Scientist: The target is a Nif11 domain-containing protein from an unclassified Planctomycetota bacterium.

Target sequence: MTPPDSSKTPKKTLKPRVSKPDEMSGDLIEFINAIDEFKRRNMVAHLTLERVIDVVHELGYVCPLGKADADEIAYISDAVDEYKRSHQRLFPNWSEVFEVLREIGYERDGDE

Starting nanobody, numbered sequentially: EVQLVESGGGLVQAGGSLRLSCVASGITISSKPMAWYRQPPGNERDWVATILSGSTYYADSVKGRFTVSRDNAKNTLYLQMNSLEPEDTATYYCWDFRNKIWGQGTLVTVSS

Computed backbone of the complex, before any changes:
Amino acid sequence: MTPPDSSKTPKKTLKPRVSKPDEMSGDLIEFINAIDEFKRRNMVAHLTLERVIDVVHELGYVCPLGKADADEIAYISDAVDEYKRSHQRLFPNWSEVFEVLREIGYERDGDE
Amino acid sequence: EVQLVESGGGLVQAGGSLRLSCVASGITISSKPMAWYRQPPGNERDWVATILSGSTYYADSVKGRFTVSRDNAKNTLYLQMNSLEPEDTATYYCWDFRNKIWGQGTLVTVSS
């Protein structure tokens, strides 16, 4: 009595399917909206990396390095700088920044 | 098939050194975020070190004693462990943030 497949839920929905220009993931939409709300709330046009970190924490994302706050700014900064160099991008857009965060291990409950 | 295989563990006296290796197959680890974790006997896995492209990050308990590095030509991640203490006794695992896979682990035992 071993029905194998009823309990298996494929959790790998990380396939890159954001190739369609008019479709963004719900998580990405939520991130962009949170960034825009932060800018309006604080009357600023630009965010420092420290403030971006505040936004992702408000959304529930957790740094994979644990509780090392000082290292977190450097961690994200180095990853973004690597992205800039490898893609020849001076100013990554928020979609690119979000992808970098996910690539270096930022996740929250409900993520794979 | 994606696989991570750790090696280099063993028994060492306090104050000694070991170098762990993690050989990757089925993926290329160059420029990818990779990490070392360890699981002390009877405890949960703890983060030890992370390497991005060239930047490295360390848990406070190992800072100054451990060095993470990688050899892209051999597709291998290393952990150099110096000034070992009995509290470093653990099974050490390498971790691939992107594919979310662990190796089988290599046991390090540090005797007093």

None of these binders has been made or tested; all structures and binding effects are predictions.

Is predicted binding worse or better with valine in place of the nanobody's Pro33 and arginines in place of Ser55 and Tyr57?

Colleague: Much worse, with no reliable pose. In the starting design, Pro33 in CDR1 only grazes the target's Glu103 and Ile104. In CDR2, Ser55 and Tyr57 both hydrogen-bond to the target's Asp78, and Tyr57 lies against its Leu65, Ala74 and Tyr75. Arginine might seem suited to this acidic surface, but charge may not compensate for losing that fit.

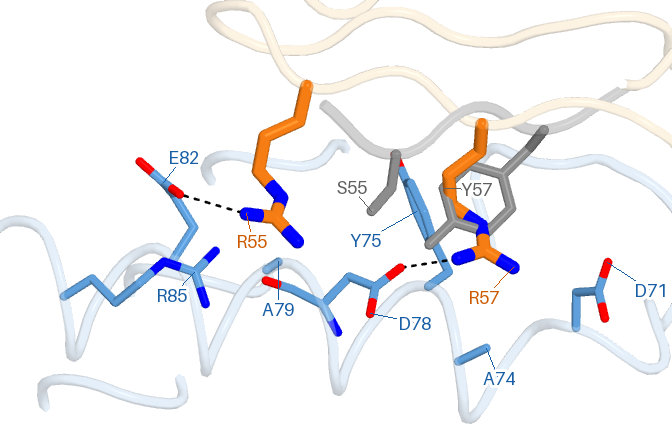
Arginines at 55 and 57 near the target's Tyr75, Asp78 and Glu82, with old side chains gray, new ones orange and target residues blue. These views use one predicted model apiece and draw its polar contacts as dashes; the discussion ignores those that don't recur across predictions.

Scientist: Is the variant with serine in place of Pro33 and valine in place of Tyr57 a stronger binder in the model?

Colleague: No, far weaker, and it has no dependable placement. Valine lacks tyrosine's broad ring and its hydroxyl, so it probably serves neither the target's Tyr75 nor Asp78 well. Ser33 may also contribute.

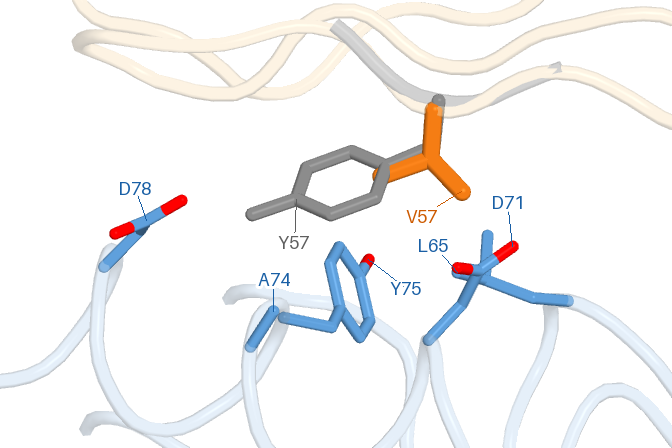
Valine at 57, overlaid on the earlier pose, near the target's Leu65, Tyr75 and Asp78.

Scientist: True or false: glutamate in place of Pro33, methionine in place of Phe97 and lysine in place of Arg98 strengthen predicted binding.

Colleague: False; it gets much weaker, and no clear pose emerges. In CDR3, Phe97 rests on the target's Gly105 and Arg98 forms a salt bridge with its Glu103. Lysine keeps the charge, but methionine gives up the ring, and Glu33 could repel Glu103.

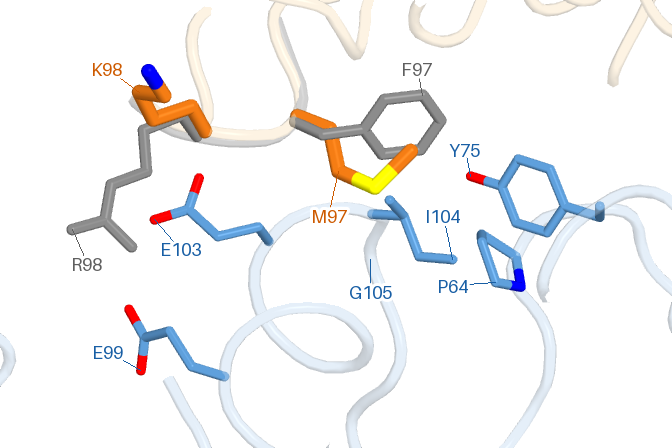
Methionine at 97 and lysine at 98, overlaid on the earlier pose, near the target's Glu103, Ile104 and Gly105.

Scientist: Quick sanity check on tyrosine in place of Ser55 with glycine in place of Tyr57: predicted gain, loss, or wash?

Colleague: Loss, with the pose uncertain. Both nanobody side chains that hydrogen-bond to the target's Asp78 are replaced, and a ring at 55 apparently cannot stand in for the one at 57.

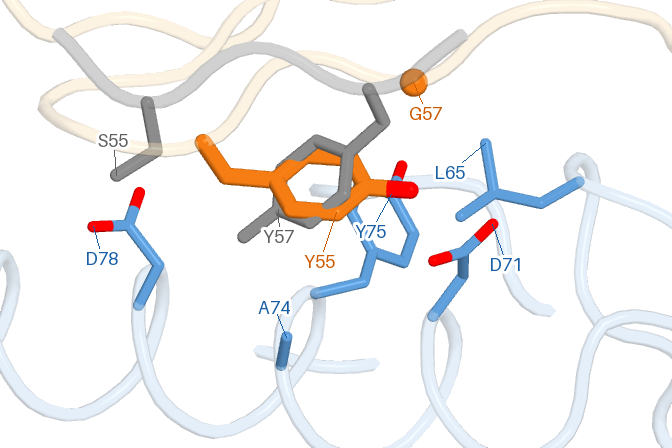
Tyrosine at 55 and glycine at 57 near the target's Ala74, Tyr75 and Asp78.

Scientist: Is predicted binding preserved with tyrosine in place of Phe97?

Colleague: Preserved and improved, so this becomes the current lead. Phe97 touches only the target's Gly105, whereas Tyr97 also reaches Pro64 and Ile104. The pose shifts, costing Tyr57 its packing against the target's Ala74 and framework Lys63 its salt bridge to the target's Asp71. The broader ring contact seems to outweigh both.

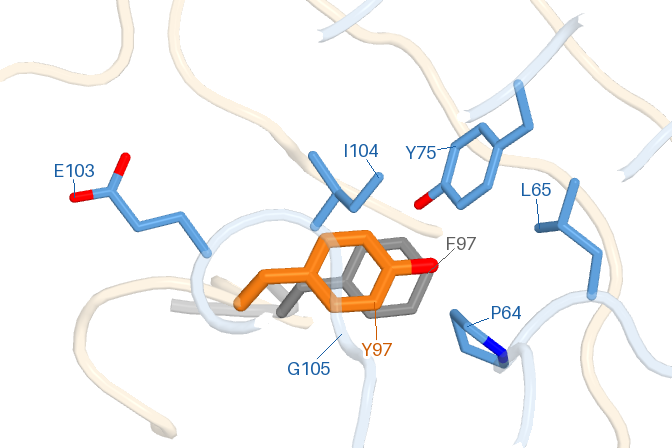
Tyrosine at 97 beside the target's Pro64, Ile104 and Gly105.

Scientist: Does the model make binding worse or better with valine in place of Leu52, arginine in place of Ser55 and methionine in place of Tyr57?

Colleague: Far worse, without a trustworthy pose. Leu52 in CDR2 sits against Tyr75, Asp78 and Ala79 on a target helix. Valine has less reach, and the other mutations remove hydroxyls that bond to Asp78, so the whole patch probably loosens.

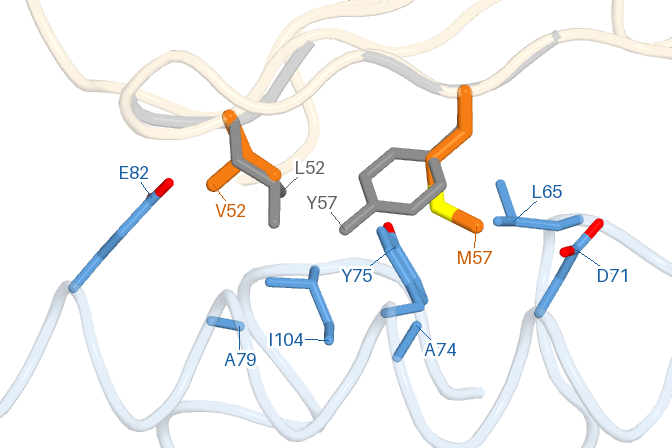
Valine at 52 and methionine at 57, overlaid on the earlier pose, near the target's Leu65, Tyr75 and Ala79.

Scientist: Is the variant with valine in place of Arg98 expected to bind more strongly?

Colleague: No, it's weaker. The salt bridge to the target's Glu103 disappears, Val98 finds no lasting partner, and the nanobody docks differently. In this lead, the bridge may help hold the orientation.

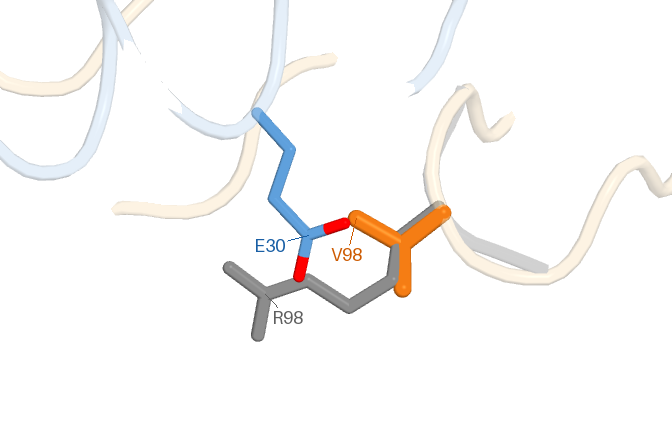
Valine at 98 near the target's Glu30, with the old binder overlaid on the new pose.

Scientist: True or false: valine in place of Thr50, glycine in place of Ser55 and aspartate in place of Tyr97 improve computed binding.

Colleague: False; it drops sharply, leaving no credible pose. Valine roughly matches Thr50, the CDR2 residue against the target's Tyr75. But glycine removes the hydroxyl serving the target's Asp78, and aspartate puts a charge where a ring covers its Pro64 and Ile104. Those two are the likelier causes.

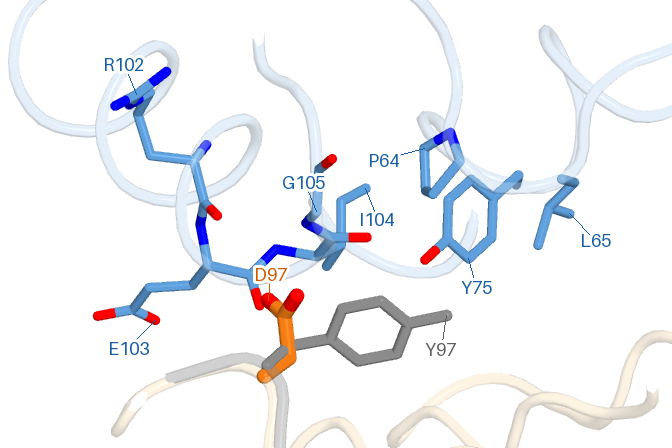
Aspartate at 97, overlaid on the earlier pose, near the target's Pro64, Ile104 and Gly105.

Scientist: Alanine in place of Pro33 with tryptophan in place of Tyr57: gain, loss, or wash in the prediction?

Colleague: Gain, and both join Tyr97 in the current lead. Ala33 keeps proline's contact with the target's Ile104. Trp57 still covers the target's Leu65 and Tyr75 and extends to Asp71, though the hydrogen bond to Asp78 goes. As the pose shifts, the nanobody's Ser31 hydrogen-bonds to the target's Glu82, Ser53 leaves that residue, and Thr50 reaches the target's Leu65. The larger ring plausibly helps, but the two mutations share the credit.

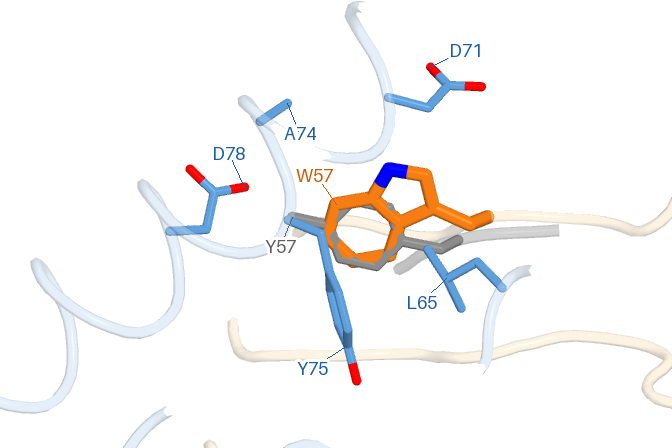
Tryptophan at 57 beside the target's Leu65, Asp71 and Tyr75.

Scientist: Is modelled binding preserved with isoleucine in place of Thr50 and glutamate in place of Arg98?

Colleague: No, it's reduced. Ile50 keeps the target's Tyr75 but loses Leu65. Glu98 still touches the target's Glu103, now as a like charge instead of a salt bridge, which probably hurts. Ser53 returns to the target's Glu82 without making up the difference.

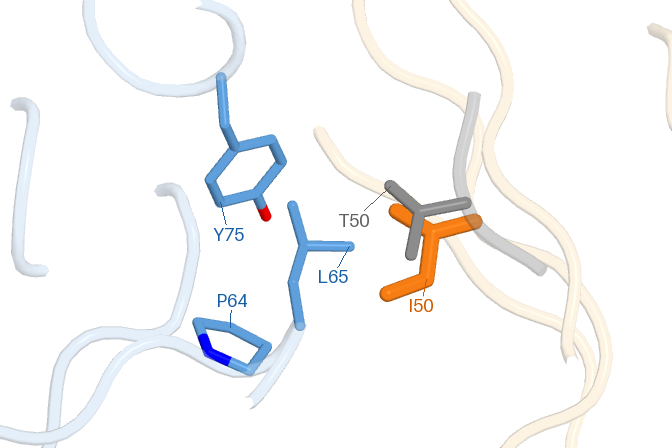
Isoleucine at 50 near the target's Pro64, Leu65 and Tyr75.

Scientist: Is predicted binding worse or better with leucine in place of Tyr97 and lysine in place of Arg98?

Colleague: Much worse. Lys98 maintains the salt bridge to the target's Glu103, but Leu97 holds only Ile104, giving up Pro64 and Gly105. Ser31 also loses the target's Glu82, and Trp57 its Asp71. This suggests that hydrophobicity at 97 is not enough without the ring's shape.

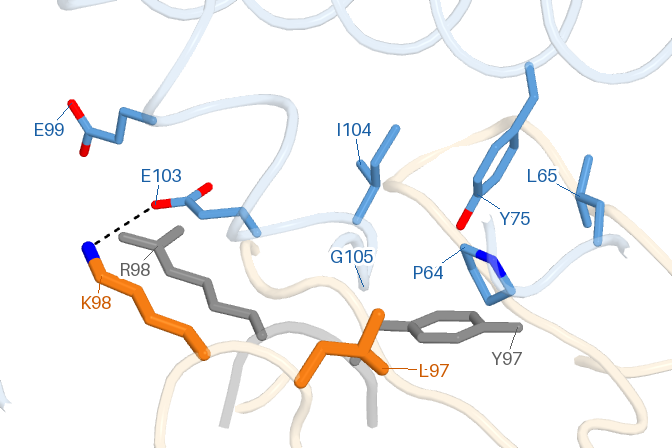
Leucine at 97 and lysine at 98 near the target's Pro64, Glu103 and Ile104.

Scientist: Is the variant with glycine in place of Ser31 and valines in place of Gly54 and Arg98 a stronger binder by prediction?

Colleague: Yes, stronger, and all three carry into the current lead. Gly31 lets go of the target's Glu82, but CDR2 takes over: position 54, previously uninvolved, makes a backbone hydrogen bond to it, as does Ser53. Leu52 reaches the target's Ile104 and framework Trp47 its Lys67, while Thr50 loses its contacts. Val98 rests against the target's Glu103 without a salt bridge. Since Val98 alone hurt an earlier lead, its effect seems to depend on its surroundings, and no single mutation can claim this gain.

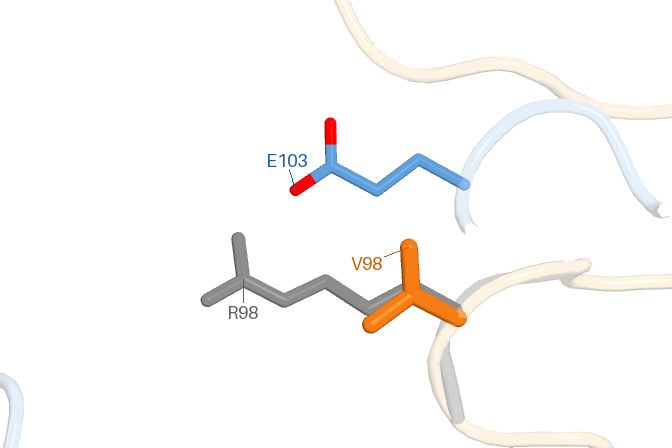
Valine at 98 beside the target's Glu103, with the old binder overlaid on the new pose.

Scientist: True or false: aspartate in place of Ser55 and tyrosine in place of Val98 strengthen modelled binding.

Colleague: False; it gets far weaker. Ser55 now hydrogen-bonds to both Asp78 and Glu82 of the target, whereas Asp55 sets a negative charge beside Asp78. The pose moves, and Ser53 and Val54 lose their backbone bonds to Glu82, although Ser53 forms another hydrogen bond there. Tyr98 touches the target's Glu103 as valine does, so repulsion at 55 is the likelier explanation.

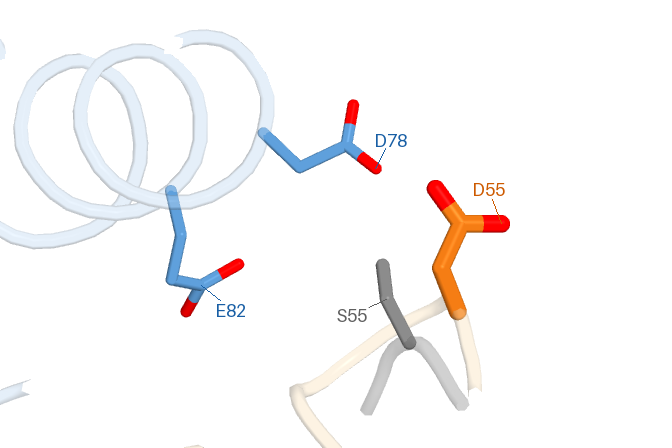
Aspartate at 55 near the target's Asp78 and Glu82.

Scientist: Quick check on arginine in place of Tyr97: computed gain, loss, or wash?

Colleague: A large loss, with no convincing pose, and here one mutation is responsible. The target has glutamates nearby, but Tyr97 actually touches Pro64, Ile104 and Gly105. That uncharged patch presumably suits a flat ring better than a flexible, charged chain.

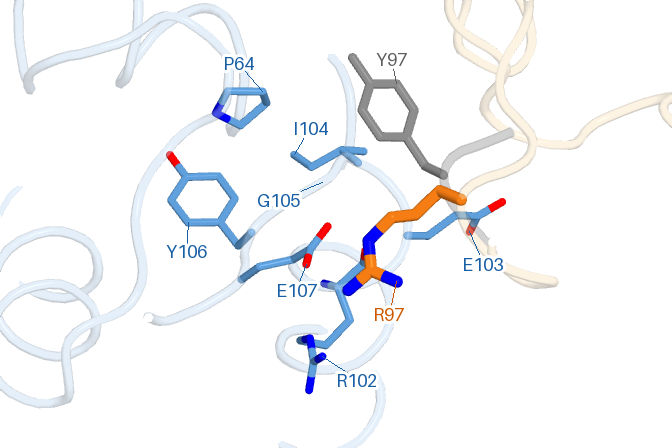
Arginine at 97 near the target's Pro64, Ile104, Gly105 and Glu107.

Scientist: Does predicted binding survive phenylalanine in place of Leu52 and serine in place of Tyr97?

Colleague: No, it's greatly reduced, and the placement is unreliable. Leu52 fits between the target's Tyr75, Asp78, Ala79 and Ile104, where a ring may be too bulky. Serine keeps a hydroxyl at 97 but is probably too small to span the target's Pro64 and Gly105.

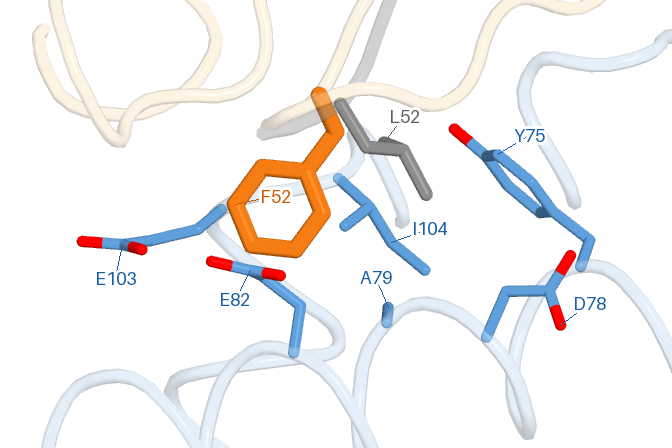
Phenylalanine at 52 near the target's Tyr75, Ala79 and Ile104.

Scientist: Should we expect worse or better binding with tyrosine in place of Val54 and tryptophan in place of Ser55?

Colleague: Far worse; the model settles on no pose. This turn of CDR2 comes close enough to the target's Glu82 to bond through its backbone. Two large rings could prevent that approach, and Ser55's hydroxyl is gone too.

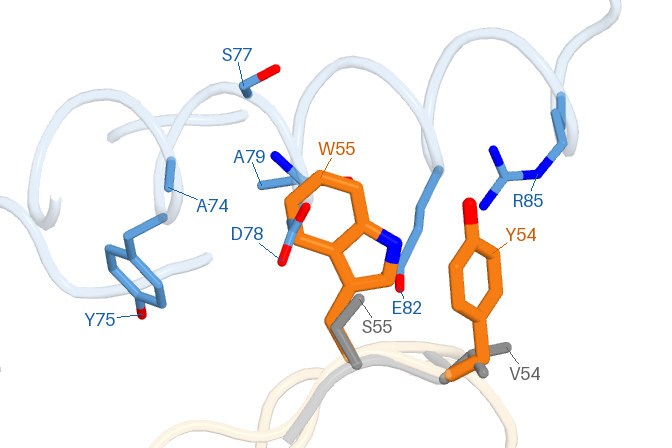
Tyrosine at 54 and tryptophan at 55, overlaid on the earlier pose, near the target's Asp78 and Glu82.

Scientist: With tyrosine in place of Leu52, asparagine in place of Ser55 and arginine in place of Lys100, is the predicted binder stronger?

Colleague: No, much weaker, with its position unresolved. Lys100 in CDR3 forms a salt bridge with the target's Glu107 while lying near its positively charged Arg102. Arginine preserves the charge, so I suspect the larger CDR2 side chains against the target's helix, though the effects can't be separated.

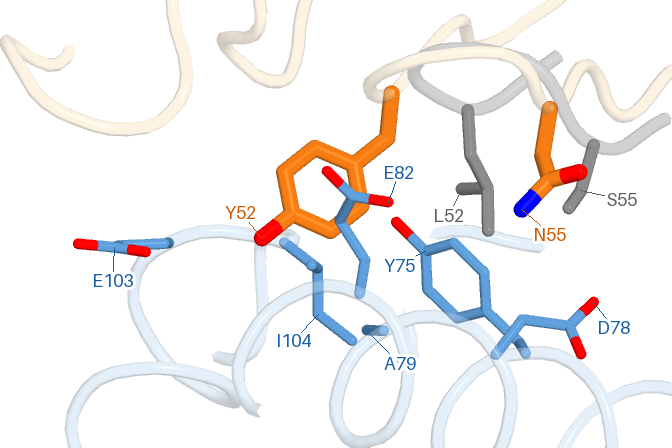
Tyrosine at 52 and asparagine at 55 near the target's Tyr75, Asp78 and Glu82.

Scientist: True or false: phenylalanine in place of Leu52 with asparagine in place of Ser55 raises predicted affinity.

Colleague: False; it falls steeply, again without a firm pose. Lys100 and Tyr97 are intact, so these CDR2 mutations suffice. Phenylalanine may crowd leucine's niche, and asparagine, although it can donate hydrogen bonds, may not match serine's geometry at the target's Asp78 and Glu82.

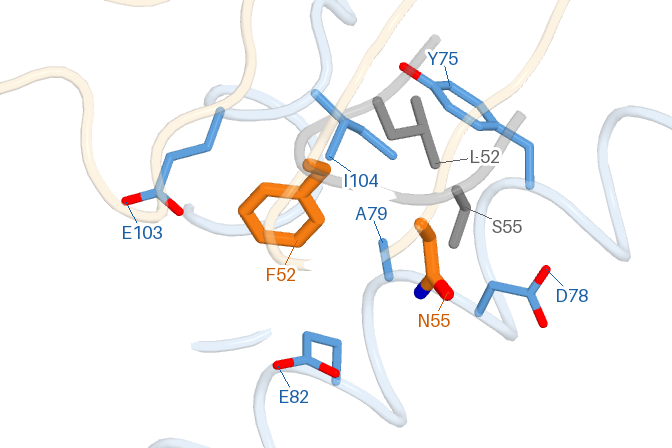
Phenylalanine at 52 and asparagine at 55 near the target's Asp78, Ala79 and Glu82.

Scientist: Isoleucine in place of Leu52, glycine in place of Ser53 and histidine in place of Tyr97: predicted gain, loss, or wash?

Colleague: A heavy loss, with no well-defined pose. Isoleucine branches differently from leucine, glycine may loosen the turn that holds the target's Glu82, and histidine offers its Pro64 and Ile104 a smaller, more polar ring. Any of them could be responsible.

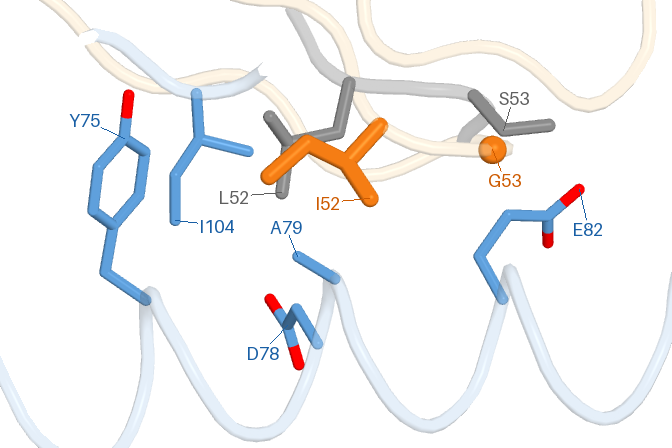
Isoleucine at 52 and glycine at 53 near the target's Tyr75, Ala79 and Glu82.

Scientist: Which design comes out best overall?

Colleague: The current lead, with Gly31, Ala33, Val54, Trp57, Tyr97 and Val98. It is predicted to bind far better than the start, though its modelled interface is only moderately certain.

Its sequence is: EVQLVESGGGLVQAGGSLRLSCVASGITISGKAMAWYRQPPGNERDWVATILSVSTWYADSVKGRFTVSRDNAKNTLYLQMNSLEPEDTATYYCWDYVNKIWGQGTLVTVSS

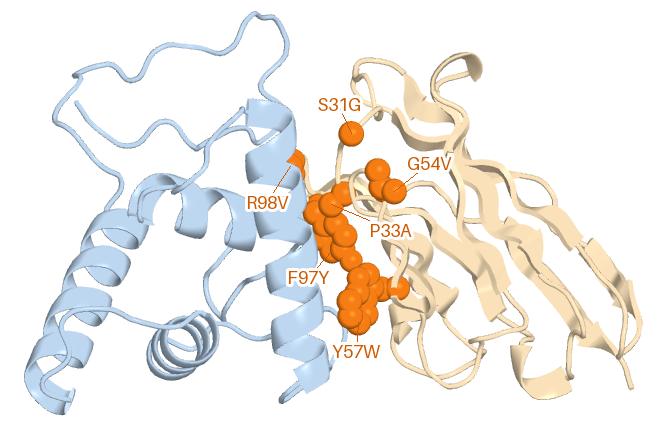
The whole final complex, with the target pale blue, the binder pale orange and side chains that differ from the start as orange spheres.

Scientist: What does this target want from a binder?

Colleague: The predictions favor two aromatic anchors. Tyr97, the only improvement traced to a single mutation, covers the target's Pro64, Ile104 and Gly105. Trp57 lies on its Leu65, Ala74 and Tyr75 and, in the best design, also hydrogen-bonds to Asp78. Between them, Leu52 links the target's helix to Ile104, which Ala33 also touches.

The target's Asp78 and Glu82 appear to want close, neutral hydrogen bonding, supplied by Ser55 and, for Glu82, the backbone from 53 to 55. Around the edge, Lys100 pairs with the target's Glu107, while framework Asp60 and Trp47 engage its Lys67. Position 98 can do without a salt bridge in a suitable context.

The predictions argue against negative charges facing the target's Asp78 or Glu103, against losing the ring at 57, and against exchanging Tyr97 for something smaller or charged. Every design replacing Leu52 or Ser55 also fares worse, so both look worth keeping, although neither is ever mutated alone.